# Reading an antibody interface on a RelE/ParE toxin

The starting design is an antibody Fv that sits across helices, strands and loops of a bacterial RelE/ParE family toxin from a type II toxin-antitoxin system. None of these binders has been made or assayed: structures and outcomes alike are computed.

Target: MSYQVLVGHEAEKTIVKLDRTTAGRIRDQIRKIAANPFDPRISNQLKMTPEKRYSRVGDWRIVYEVNEIQKVIDVSAVQHRSRVYKELKK

Starting design: VH: QVQLVQSGAEVKKPGSSVKVSCKASGYTSSNSTVHWVRQAPGQGLEWMGEILPSSGDTDYNQRFKGRVTITADESTSTAYMELSSLRSEDTAVYYCARHDWSGDSYISIWGQGTLVTVSS VL: DIVMTQTPLSLSVTPGQPASISCRSSQSDSEFPSDNELHWYLQKPGQSPQLLIYEVSNRASGVPDRFSGSGSGTDFTLKISRVEAEDVGVYYCMQEHGDTYTFGQGTKLEIK

Backbone model:
Amino acid sequence: MSYQVLVGHEAEKTIVKLDRTTAGRIRDQIRKIAANPFDPRISNQLKMTPEKRYSRVGDWRIVYEVNEIQKVIDVSAVQHRSRVYKELKK
Amino acid sequence: QVQLVQSGAEVKKPGSSVKVSCKASGYTSSNSTVHWVRQAPGQGLEWMGEILPSSGDTDYNQRFKGRVTITADESTSTAYMELSSLRSEDTAVYYCARHDWSGDSYISIWGQGTLVTVSS
Amino acid sequence: DIVMTQTPLSLSVTPGQPASISCRSSQSDSEFPSDNELHWYLQKPGQSPQLLIYEVSNRASGVPDRFSGSGSGTDFTLKISRVEAEDVGVYYCMQEHGDTYTFGQGTKLEIK
């Protein structure tokens, strides 16, 4: 039983603006998240928004939420690490 | 394989400024952060700040009280660190460093270091 | 500001014996999810720093398996199961906490 991944509009806009290598690595990581969204080697829970998790690709962060009822992973942000943390403090 | 090559050693007087360059050879990404770290003689490592070349966004260690300015030129794959109002305690080796895109590693590529001597 | 405290600051070890270095972060209730953002560096004499361990416990490429990292929360440890002569240098922990980085003071490892 696998999860469906929905990449949000803003996250997708960010990915397409990145260089091909960085964008490719981010998309590969999203596939790993889809296979196991709770794998402790790639997934971290956010302390300030505990319903959200993140995964790392270099300086970039993939922020997502797992909907266990619908079996959907919602990728809400792909942002540089410093911007992700600043936005979460709001 | 990526190498970071820094500008040569400098001798400066108190009150002046220094600008150190860091040029990447080999493949790098403008979406990979460049960091600046210094080490005073016989002392530990001190993080100074960072820049994301693609956006020009910077973050600084507040201990430098706005004396540090970090810039990047994507067209030449070169980052710069300028430290103003130099004091004798700013005598140090200044390093640039980056993430290694080929290995998922964190800050793992370091320049050779640039000695800046501030003589009183 | 976050302070990273290493202990001991100096360590003298007989070859073949184990060594252990502790790193403690002053931040216990971080606003940021930084628990996995702890890294270890080795600076050998006359060299630039080199990455040893990233994200608490992952060895960087080419690092021997006698090096291991562990920890969580505010307390982290680097262990060397059998110290060798090439392990001489200064060990630094470093924590990434959002938009800034902090190094520990360093631990000098010498051979007895």

HC and LC mark the binder's heavy and light chains, each numbered sequentially rather than by an antibody scheme. The first HC loop reaches target D19, D59 and W60, while HC W101 rests against target T22 and R25. Acidic residues from both chains pair with target arginines and lysines. Each step alters the template, the best design so far, and is judged against it.

## The light chain at target R56

Q: How does LC E37M compare with the starting template?

A: It probably underperforms. This glutamate, in the first LC loop, forms a salt bridge with target R56 and a hydrogen bond with target Y54. Methionine has no carboxylate to offer them, a likely cost, although the variant cannot be placed reliably.

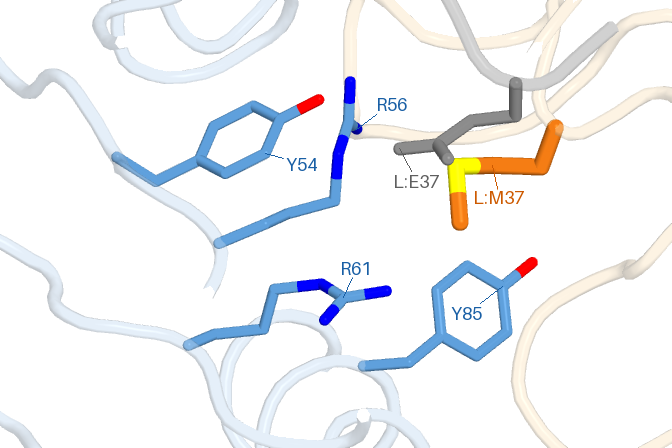
LC E37M, with the old side chain in gray, the new in orange, and target Y54, R56, R61 and Y85 in blue. Here and below, any dashes link polar atoms that lie close in one sampled model; some don't hold up in repeat predictions, and the text doesn't count them.

Q: Is LC E37R predicted to strengthen or weaken binding?

A: It is predicted to weaken it. The pose is again uncertain, but arginine would bring positive charge toward target R56. Since neutral and positive replacements both fall short, the negative charge appears to matter, and LC E37 stays.

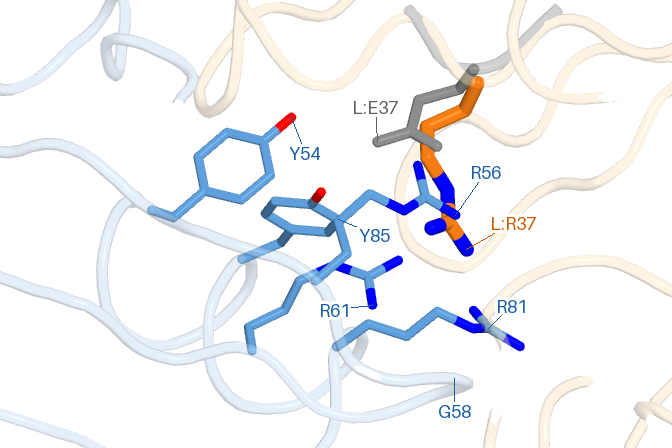
LC E37R laid onto the template's pose, with target Y54, R56, R61 and R81.

## The heavy chain from target H80 to D19

Q: Would HC T33Y strengthen the binder's grip?

A: No, the modelled grip weakens. Threonine, in the first HC loop, hydrogen bonds to target D59 and H80. Tyrosine holds its hydroxyl much farther out and may be too bulky here, though there is no dependable pose to inspect.

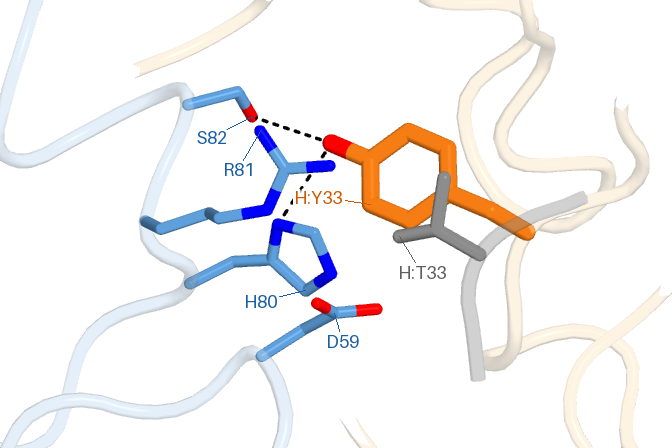
HC T33Y with target D59, H80, R81 and S82.

Q: Does HC E50D lose affinity for the target?

A: Yes, predicted affinity falls. This glutamate in the second HC loop forms a salt bridge with target R81. Aspartate keeps the charge but is one carbon shorter. The variant's geometry is unresolved, so we can only infer that reach matters.

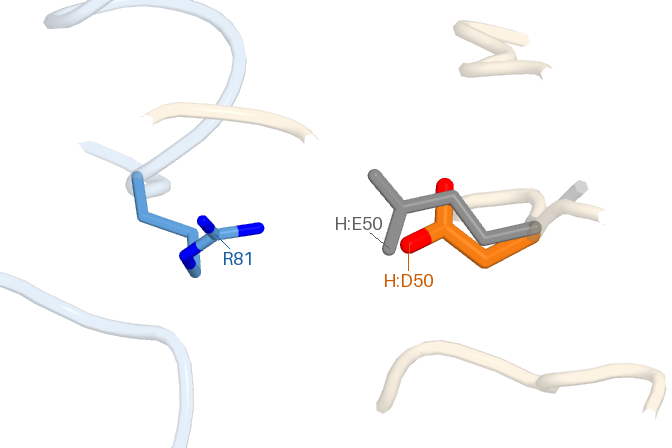
HC E50D with target R81.

Q: Does HC L52D compromise recognition of the target?

A: Yes, recognition is expected to suffer. Leucine, also in the second HC loop, lies against target H80. No trustworthy pose emerges for aspartate, which plausibly gives up nonpolar packing and brings a charge that is costly to bury.

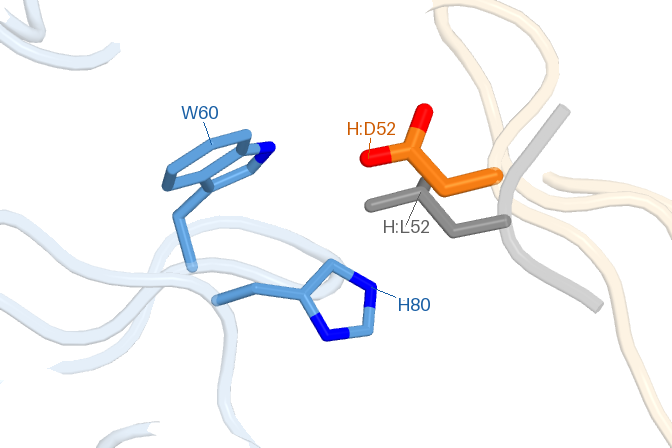
HC L52D with target W60 and H80.

Q: How does HC N31S fare against the template?

A: It is predicted to fall short. From the first HC loop, asparagine touches target L18 and W60, hydrogen bonds to target D19, and makes a backbone hydrogen bond with that same W60. Serine may be too short to span these neighbours, although its placement is uncertain. The starting design remains the template.

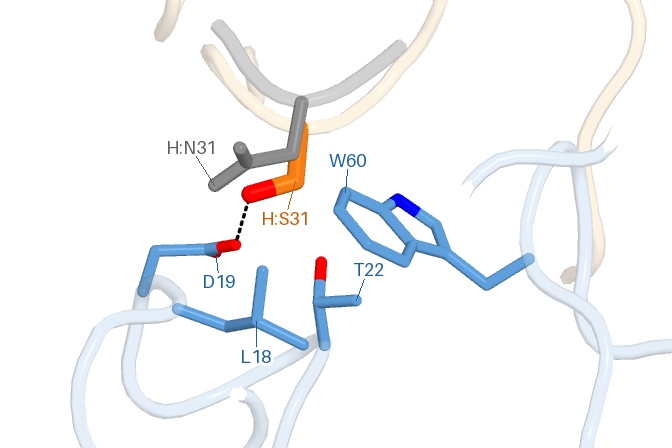
HC N31S with target L18, D19, T22 and W60.

## The light chain along target R81 and Y85

Q: Should we expect LC G98W to strengthen or weaken binding?

A: The prediction is stronger binding. Glycine, in the third LC loop, offers only a backbone hydrogen bond to target R81. Tryptophan keeps it and spreads against target Y54, R61, R81, V84 and Y85, while LC H97 also meets target Y85. A broad ring suits aromatic neighbours and the flat faces of arginines.

That packing seems to outweigh the losses: the LC D35 salt bridge to target K47, the LC E37 hydrogen bond to target Y54, and the LC D99 contact with target K86. LC G98W joins the template.

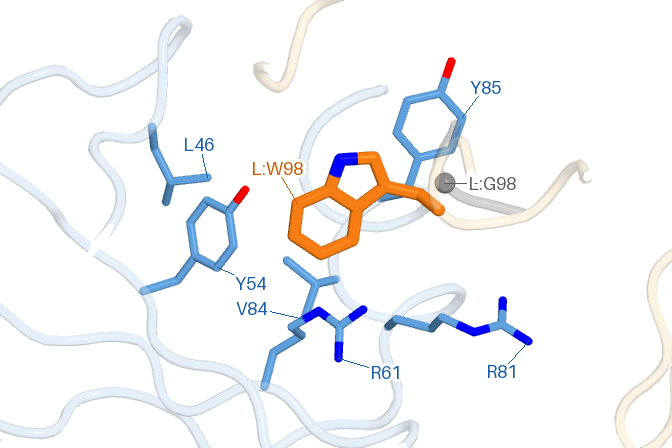
LC G98W with target L46, Y54, R61, R81, V84 and Y85.

Q: Would LC Y101F tighten the hold on the target?

A: Yes, the computed hold tightens. Removing the hydroxyl costs this third-loop residue its hydrogen bond to target R81, but the ring still rests on that arginine. Elsewhere, HC L52 reaches target W60 and LC E37 regains its bond to target Y54. The ring is apparently the useful part, and LC Y101F is carried forward.

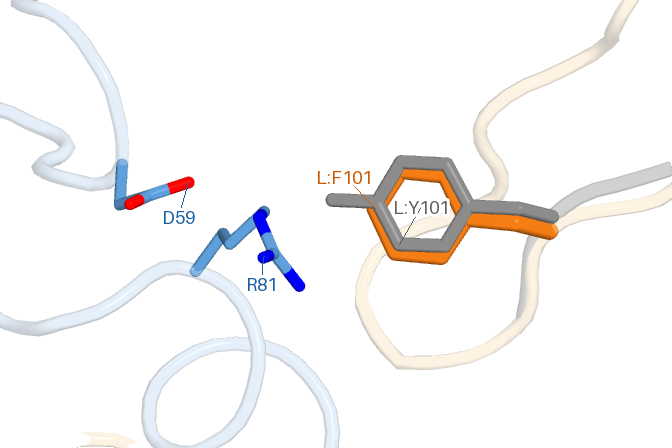
LC Y101F with target D59 and R81.

Q: Does LC E31F cost the binder affinity?

A: Yes, modelled affinity drops. The glutamate, in the first LC loop, only grazes target K47 and Y85. Phenylalanine settles against target M48, Y85 and K89, while HC Y27 loses its hydrogen bond to target D19. These contacts do not clearly explain the drop; perhaps an acid is useful near target lysines. LC E31 stays.

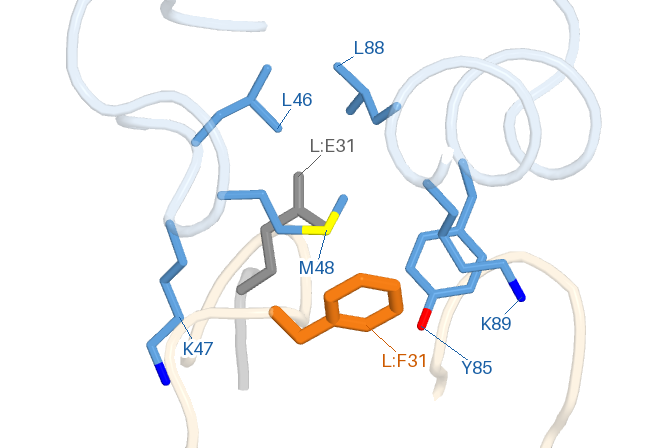
LC E31F with target K47, M48, Y85 and K89.

## The first heavy-chain loop at target D59

Q: Does HC S32T impair recognition?

A: No, predicted recognition improves. Serine only brushes target D59, and threonine makes no lasting target contact. Elsewhere, HC W101 gains packing with target T21 and a hydrogen bond to target T22, and LC D35 forms a salt bridge with target R56. Hydrogen bonds from HC Y27 to target D19 and LC E37 to target Y54 disappear, as does HC H99 packing with target G58.

The benefit looks indirect, perhaps because branched threonine shapes the loop. HC S32T enters the template.

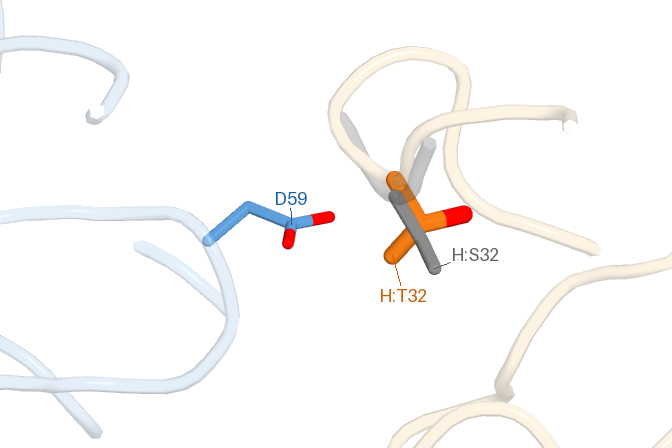
HC S32T with target D59.

Q: How does HC T33Y perform on this updated template?

A: It is predicted to perform far worse. Threonine's hydrogen bonds to target D59 and H80 give way to a backbone bond with target D59 and packing against target D59, H80 and R81. Despite some new contacts nearby, HC S29 and N31 both lose their bonds to target D19, and HC N31 leaves target L18. The large ring seems to displace the loop, which would fit its earlier result too. HC T33 stays.

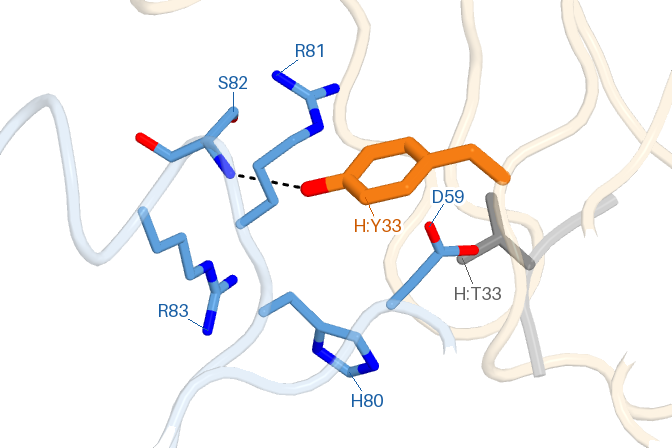
HC T33Y with target D59, H80, R81, S82 and R83.

## The third light-chain loop at target Y54 and V84

Q: Is LC W98P expected to make binding stronger or weaker?

A: It is expected to be far weaker. Proline retains the backbone hydrogen bond to target R81 and touches target Y85, but gives up tryptophan's packing against target L46, Y54, R61, R81 and V84. LC D35 also loses its bonds to target Y54 and R56. With glycine and proline both trailing tryptophan, covering this patch appears important. LC W98 stays.

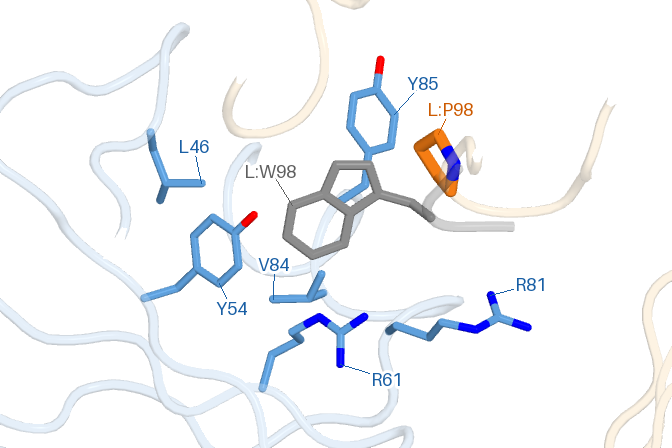
LC W98P with target L46, Y54, R61, R81, V84 and Y85.

## The heavy chain around target D19 and W60

Q: Would HC Y27N give a firmer grip?

A: No, the predicted grip loosens. This first-loop tyrosine now only skims target D19, and asparagine finds no stable partner on the target. HC N31 loses packing with target W60, and HC W101 loses packing with target T22 and its backbone bond to target R25. The ring may support the surrounding loops, and it is retained.

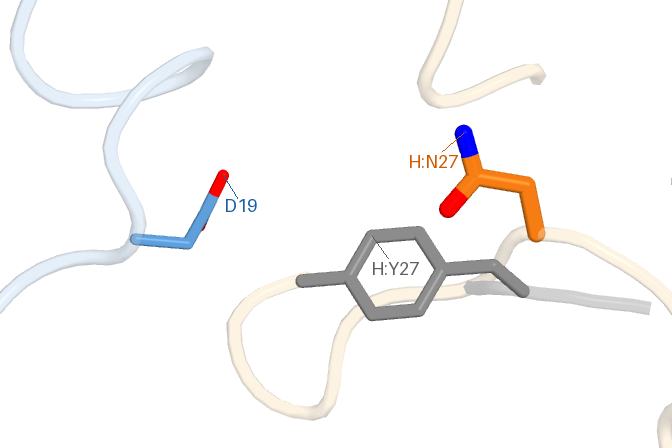
HC Y27N with target D19.

Q: Does the HC S29T variant give up affinity?

A: Yes, computed affinity declines. Both residues hydrogen bond to target D19, so that contact does not explain the result. LC E55 gains a salt bridge to target R56, but packing is lost between HC N31 and target W60 and between HC W101 and target V57. The added methyl may nudge the first HC loop. Serine stays.

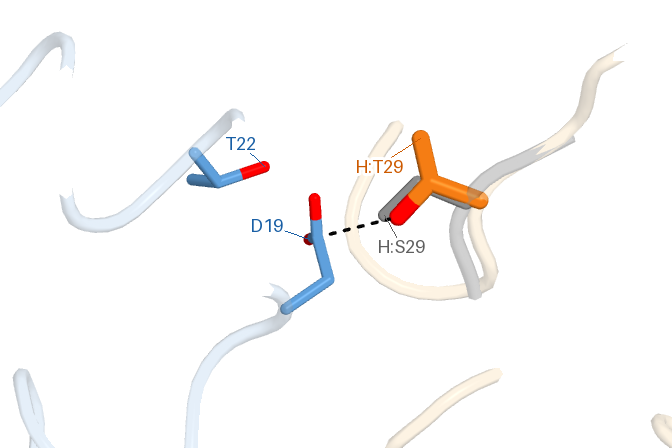
HC S29T with target D19 and T22.

Q: Is recognition compromised by HC L52Y?

A: Yes, it is predicted to suffer severely. Leucine now fits against target W60 and H80, whereas the tyrosine variant cannot be positioned with confidence. Taken with the aspartate result, this suggests a site suited to a medium-sized nonpolar side chain. Leucine stays.

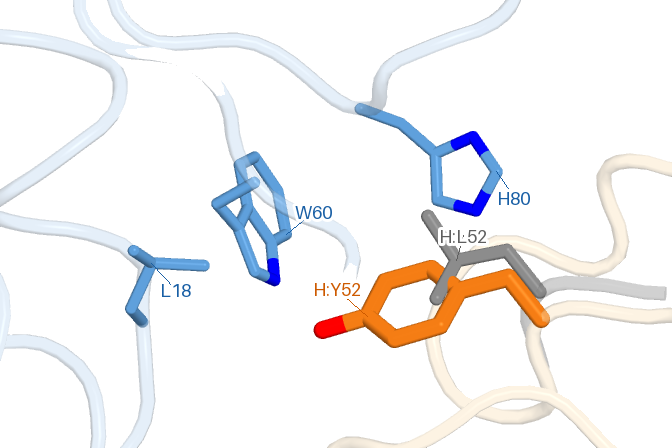
HC L52Y with target L18, W60 and H80.

## The interface as a whole

The best design in the series carries HC S32T and LC G98W/Y101F. It is predicted to bind far better than the start, and its interface is modelled with confidence.

Final design: VH: QVQLVQSGAEVKKPGSSVKVSCKASGYTSSNTTVHWVRQAPGQGLEWMGEILPSSGDTDYNQRFKGRVTITADESTSTAYMELSSLRSEDTAVYYCARHDWSGDSYISIWGQGTLVTVSS VL: DIVMTQTPLSLSVTPGQPASISCRSSQSDSEFPSDNELHWYLQKPGQSPQLLIYEVSNRASGVPDRFSGSGSGTDFTLKISRVEAEDVGVYYCMQEHWDTFTFGQGTKLEIK

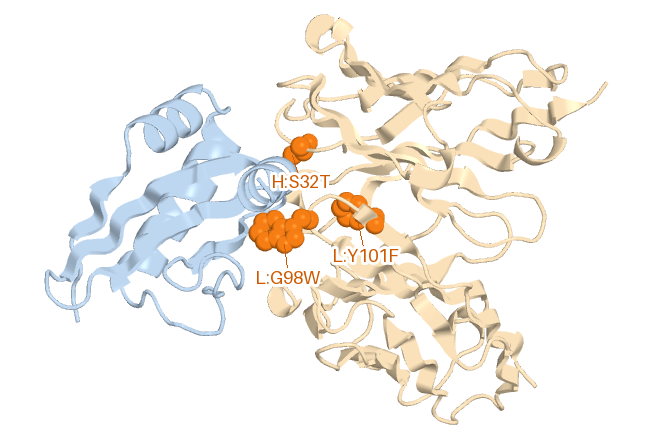
The final complex, with the target pale blue, the binder pale orange, and the side chains that differ from the start as orange spheres.

For this target, the predictions favor a broad aromatic at LC 98, covering the patch around target Y54, V84 and Y85, and phenylalanine at LC 101 against target R81. They favor glutamates at LC 37 and HC 50 to meet target R56 and R81, and leucine at HC 52 against target W60 and H80. Compact polar residues, HC S29, N31 and T33, supply hydrogen bonds to target D19, D59 and H80, while HC Y27, HC T32 and LC E31 seem to help with little direct contact.

The predictions argue against removing, reversing or shortening the salt-bridging acids, putting tyrosine at HC 33 or 52, charging HC 52, and shrinking LC 98. Even modest size changes at HC 29 and 31 are disfavored, and added packing alone does not ensure better predicted binding.